Side-chain swaps in a minibinder against a Bacteroidota transcriptional regulator

The surface covered by the binder was a largely hydrophobic patch of beta strands, bordered by a loop carrying a tryptophan, a phenylalanine and a proline. It belonged to a transcriptional regulator from Bacteroidota, and the sequence used may represent one domain. No binding was measured here; every structure and outcome was predicted.

Target sequence: MKLVIVTAVEEFQKDVLKLFKNSNIQNFSSSDIDGHKNSAPVLMASSWFPGEKFGNESRLFFSFTNDENIDVLFLQIKEFNNQLETNNPIKAVVVPIEKFI

Starting binder, 80 residues: NKMEELEAELEKVLSRLVKIFRKFGLSEREVYKAVAAMKDIIIDEILRRAGFEDEEEKEEAKEELKRVFFRMLREALKNQ

The binder's first helix ran from the target's W48, F49 and P50 loop to its strand residues F62 and F64. The second helix came back across target V93, I5 and T7 to the same loop. Each variant was compared with the parent sequence, meaning the best design up to that point.

The swaps E9T and F24Y, both in the first helix, were predicted to improve binding. T9 rested against target F49, which the glutamate had only grazed, while Y24 kept target F62 and exchanged F64 for L43. Threonine plausibly suited an aromatic neighbour better than a carboxylate did, though either swap could have been responsible. Both entered the parent sequence.

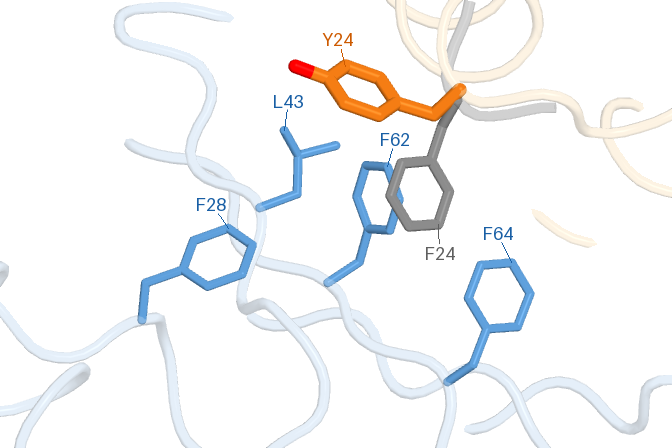
F24Y beside target F28, L43, F62 and F64, with the old side chain gray, the new one orange and target residues blue. Here and below, any dashes link polar atoms that lie close in one sampled model; some don't hold up in repeat predictions, and the text doesn't count them.

With L17F and I41H, predicted affinity fell sharply, and the binder could not be placed reliably. Both original residues had touched target W48, and I41 also met T7 and K91. A bulky ring and a polar imidazole may have fitted poorly where aliphatic side chains had flanked the tryptophan.

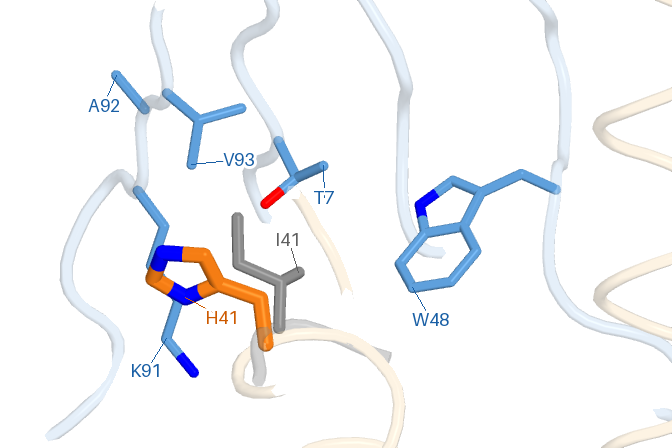
I41H overlaid on the parent pose, with target T7, W48, K91, A92 and V93.

A variant carrying L26F and K33P was predicted to bind far worse and gave no dependable complex. L26, in the binder's connecting loop, had leaned on target F64, while K33 only brushed target V95 and P96. Proline could have distorted the second helix, or phenylalanine could have crowded the loop.

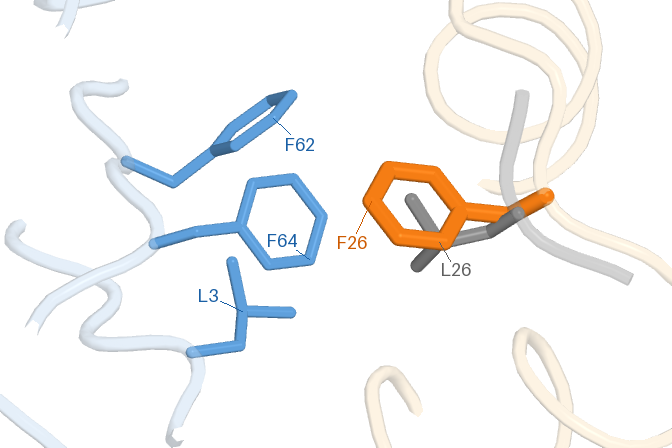
L26F overlaid on the parent pose, near target L3, F62 and F64.

Together, L26Q, E30Y and A37G were predicted to weaken binding greatly. These positions had touched target F64, I97 and V93, respectively, and none of the replacements held a lasting contact. A polar glutamine and a helix-loosening glycine probably offered the strands too little hydrophobic surface.

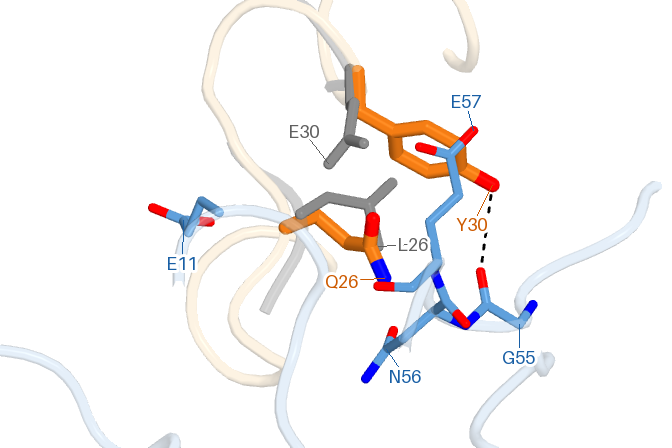
L26Q and E30Y with target E11, G55, N56 and E57, the old binder overlaid on the new pose.

The predicted effect of R16Y, F21M and L26R was strongly negative, leaving the binding mode uncertain. R16 had hydrogen-bonded to target S47 and lain against W48 and P50, while binder F21 and L26 had covered target I5, F62 and F64. Disturbing the loop and strand contacts together may have been too much.

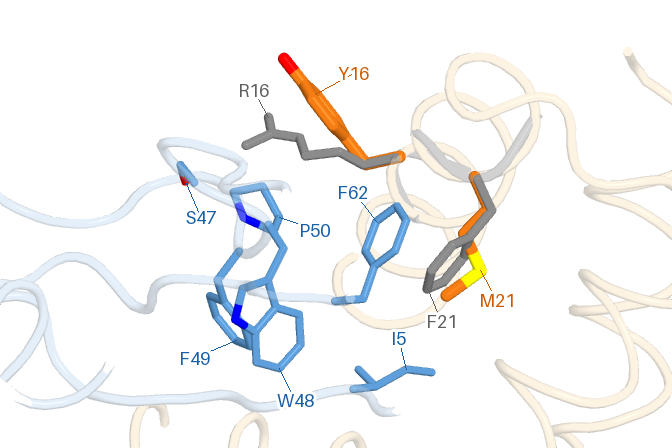
R16Y and F21M on the parent pose, with target I5, S47, W48, F49, P50 and F62.

T9V and K33R left predicted affinity about the same. Valine, similar in shape to threonine, kept the contact with target F49. R33 gained a hydrogen bond to the target's P96 backbone, but binder E45 lost contacts with target W48 and S58, perhaps offsetting it. Neither swap was kept.

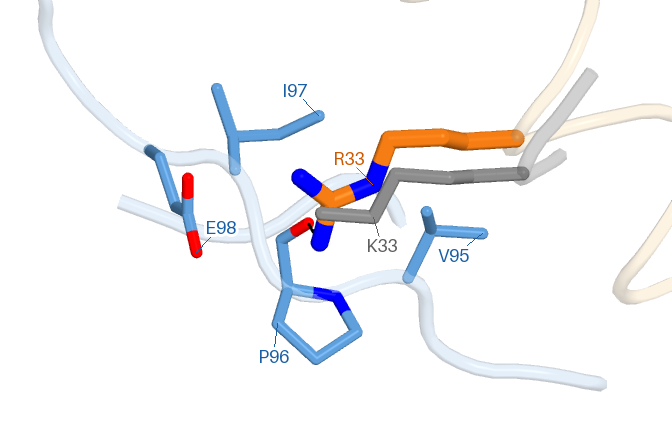
K33R beside target V95, P96, I97 and E98.

Pairing K33R with M38I was predicted to impair binding. R33 only skimmed the target, as lysine had. I38 kept target I5 but traded L60 for V93, and binder I20 also lost L60. The branched isoleucine may have lacked methionine's reach across the strands.

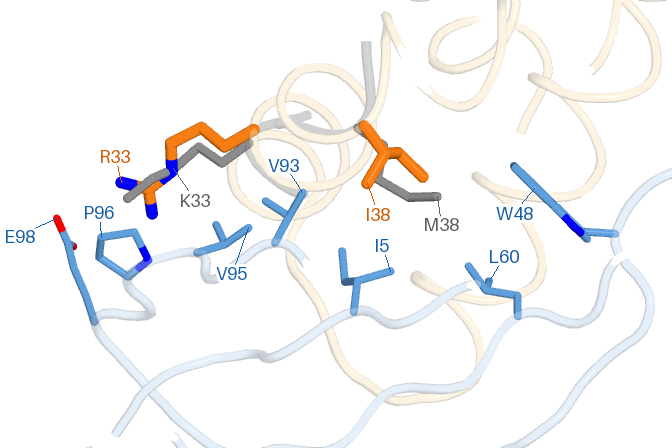
M38I and K33R with target I5, W48, L60, V93, V95, P96 and E98.

Predicted affinity under L17F, F21D and R49E fell steeply, and no trustworthy placement emerged. L17 had touched target W48, F21 had covered target I5 and F62, and R49 had formed a salt bridge with target E52. One new carboxylate would have faced a hydrophobic patch and the other a like charge, both probably costly.

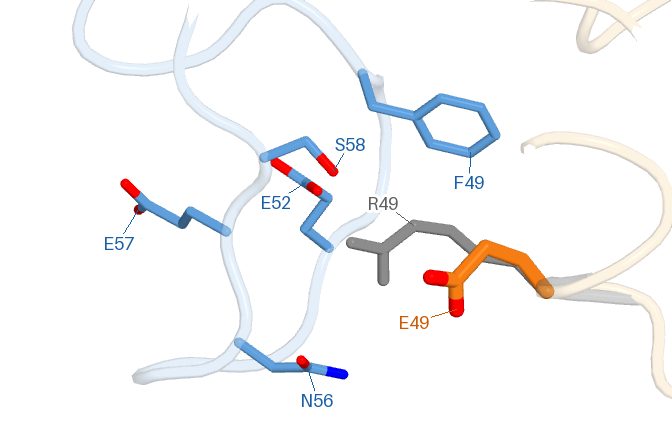
R49E on the parent pose, with target F49, E52, N56, E57 and S58.

The variant with R16H and A34M was predicted to bind much worse. M34 reached target L3 and V95 more fully than alanine had, but H16 lost arginine's hydrogen bond to target S47 and its packing on P50, scarcely reaching W48. Binder F21 also left target I5. These losses apparently outweighed the added packing.

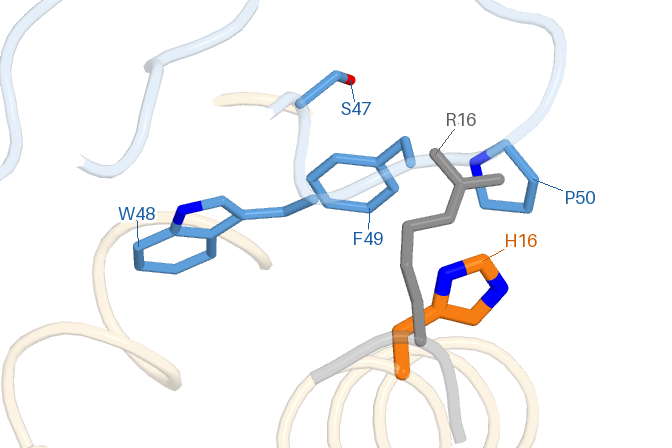
R16H beside target S47, W48, F49 and P50.

With V13S and E30M, predicted affinity rose. M30 kept the contact with target I97, offering a nonpolar partner in place of a charged one. S13 made less contact with the target loop than valine had, but binder R16 gained a hydrogen bond to the F49 backbone there, possibly because serine left room. The pair joined the parent sequence.

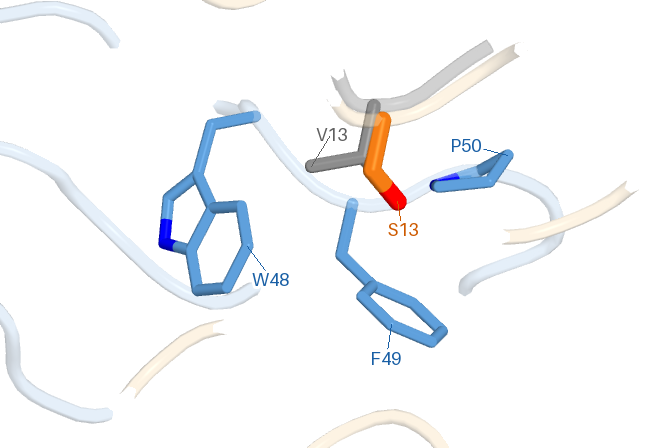
V13S beside target W48, F49 and P50.

Y24F, M38L and I46T had a negative predicted effect. Removing the tyrosine hydroxyl cost a hydrogen bond to the target's M44 backbone, while T46 still met target F49. L38 traded target L60 for V93, just as isoleucine had, again hinting that methionine fitted best, though the swaps were not tested separately.

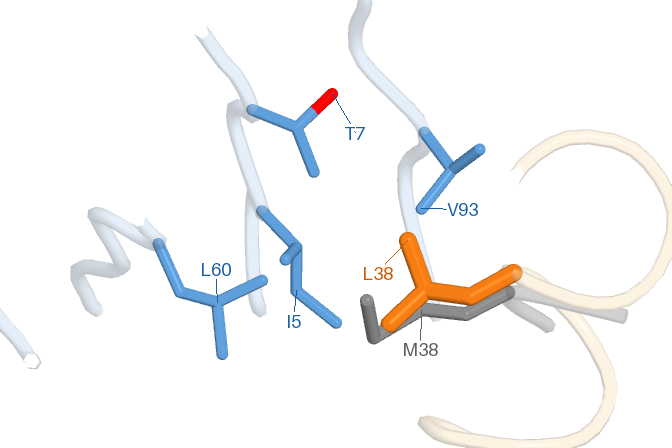
M38L among target I5, T7, L60 and V93.

The second-helix swaps K33R, E45L and R48K were predicted to strengthen binding. L45 kept the packing on target W48 and F49 while removing a negative charge near E52. K48 hydrogen-bonded to target N88 and the N87 backbone, where arginine had held no stable contact. R33 exchanged a salt bridge with target E98 for contacts with V95 and the P96 backbone. Since K33R had appeared before without a gain, the other swaps seemed likelier contributors. All three were carried forward.

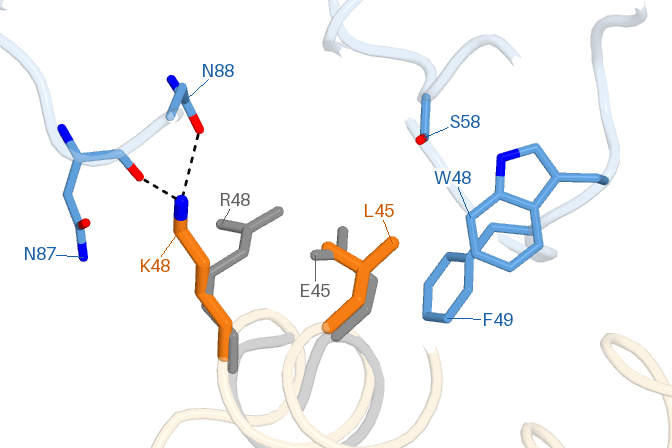
E45L and R48K with target W48, F49, S58, N87 and N88.

Combining S13Y, L17I and L45Y was predicted to impair binding severely. Y13 settled against target F49 and P50, and I17 added target L60, but Y45 gave up target W48 for S58. Binder T9 and K12 lost their packing on the target loop, suggesting that the large rings crowded that end of the interface.

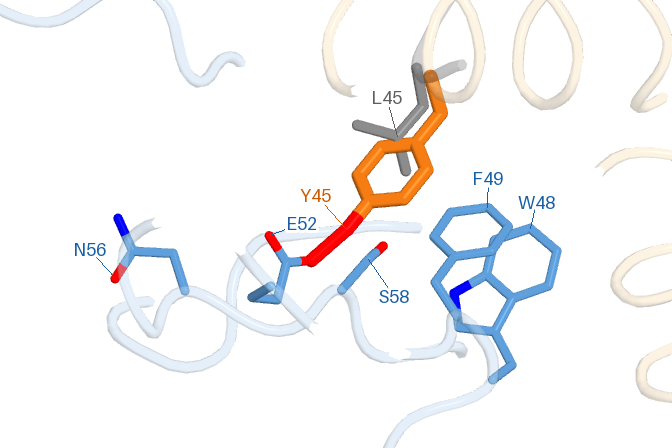
L45Y with target W48, F49, E52, N56 and S58.

For L17I with R33A, predicted affinity fell a long way, and the complex was poorly defined. Alanine could not have reproduced arginine's hydrogen bond to target P96, and isoleucine changed the shape presented to target W48. Every variant that replaced L17 had fared badly, although always alongside other swaps.

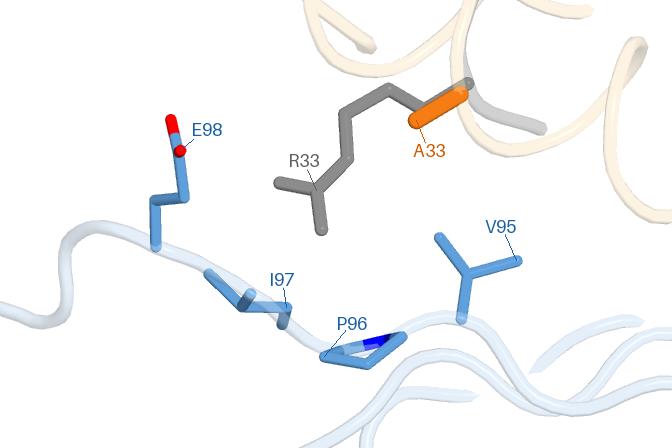
R33A on the parent pose, near target V95, P96, I97 and E98.

A34W and I42V were predicted to weaken binding drastically, with no reliable docking. A34 had sat just within reach of target L3, I5 and V95, probably with too little space for tryptophan. Valine also shortened a side chain that had touched target W48.

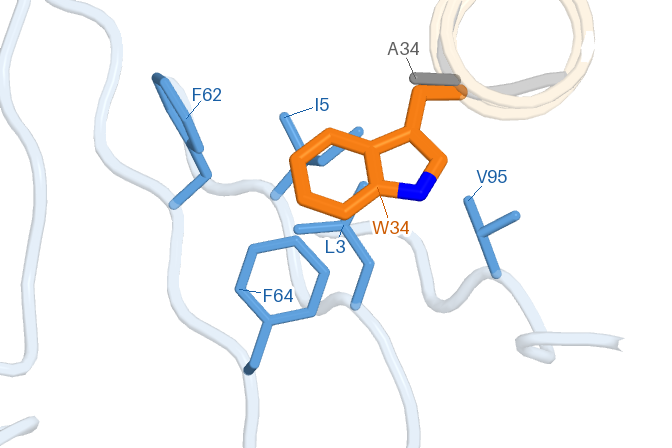
A34W on the parent pose, with target L3, I5, F62, F64 and V95.

The R16K and F21H variant was predicted to bind far worse, and its position on the target was unresolved. Lysine kept the charge but lacked arginine's flat guanidinium group, which may have suited target S47, W48 and P50. Histidine brought polarity where phenylalanine had covered target I5, L60 and F62.

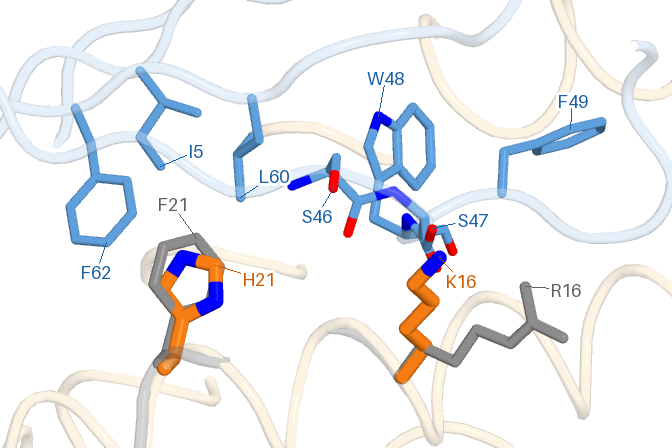
F21H and R16K on the parent pose, with target I5, S47, W48, F49, L60 and F62.

R29E with R33K made little difference to predicted binding. K33 formed a salt bridge with target E98 in place of arginine's contacts with V95 and P96. Binder position 29, previously free of the target, now put a like charge near E98, so attraction and repulsion may have cancelled. The parent sequence stayed.

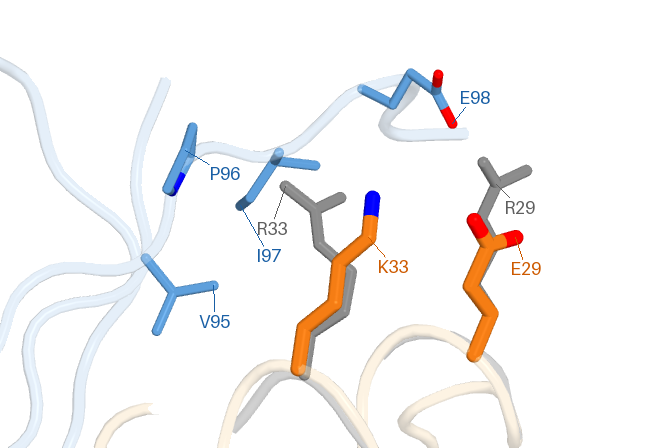
R33K and R29E beside target V95, P96, I97 and E98.

The predicted effect of A34L and M38R was heavily negative, and no convincing complex formed. Arginine would have put a charge where methionine had met target I5 and L60. Leucine enlarged the small residue facing target L3, I5 and V95, as methionine and tryptophan had in other poor variants.

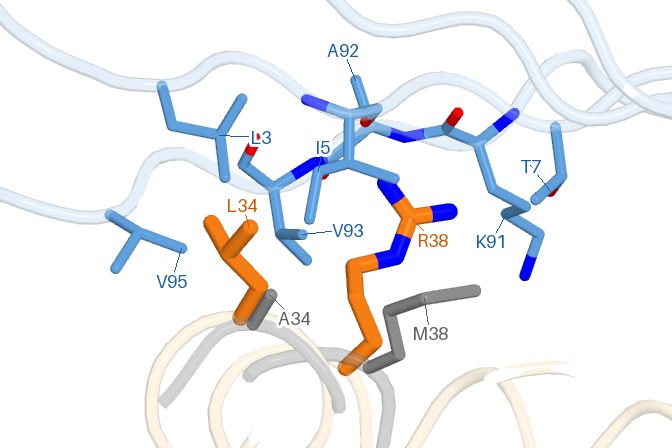
M38R and A34L on the parent pose, with target L3, I5, T7, K91, A92, V93 and V95.

With A8K, M30L and R33K, predicted affinity was essentially unchanged. Position 8 stayed clear of the target, L30 kept target L3 while trading I97 for F64, and K33 held target V95 without the P96 hydrogen bond. This edge appeared to tolerate similar side chains, and the swaps were not adopted.

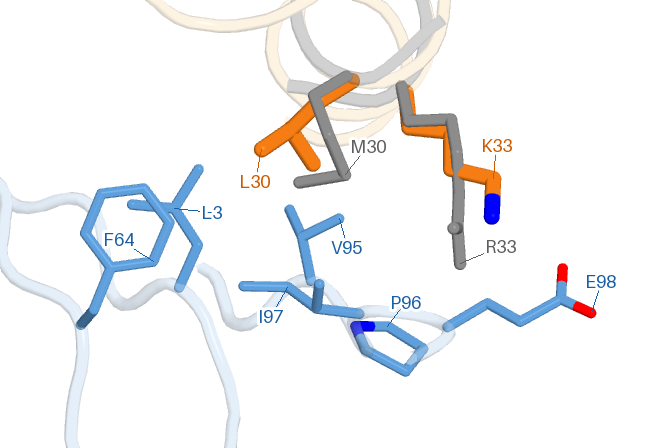
M30L and R33K with target L3, F64, V95, P96, I97 and E98.

The best design overall carried E9T, V13S, F24Y, E30M, K33R, E45L and R48K. It was predicted to bind far better than the starting binder, with a confidently modelled interface.

Final sequence: NKMEELEATLEKSLSRLVKIFRKYGLSERMVYRAVAAMKDIIIDLILKRAGFEDEEEKEEAKEELKRVFFRMLREALKNQ

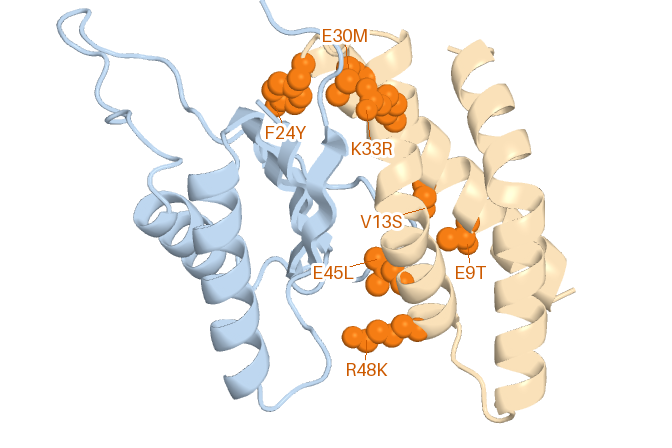
The final complex, with the target pale blue, the binder pale orange and side chains differing from the start as orange spheres.

The predictions favored a binder that surrounded target W48 and F49 with aliphatic side chains, here L17, I20, I42, L45 and I46, with arginine at 16 and small residues at 9 and 13. Over the strands they favored hydrophobic cover from binder F21, L26, M38 and I41, with tyrosine at 24, methionine or leucine at 30, and alanine at 34 and 37. Positive side chains suited the rim: binder K48 near target N87 and N88, binder R49 opposite target E52, and arginine or lysine at binder position 33.

The predictions disfavored charged or polar replacements at binder positions 21, 26, 38 and 41, added bulk at 34, large rings at 13, 17 and 45, and proline or glycine within the second helix. Even conservative swaps at 16, 17 and 38 accompanied losses. Because every variant combined swaps, these preferences remained inferences about the individual positions.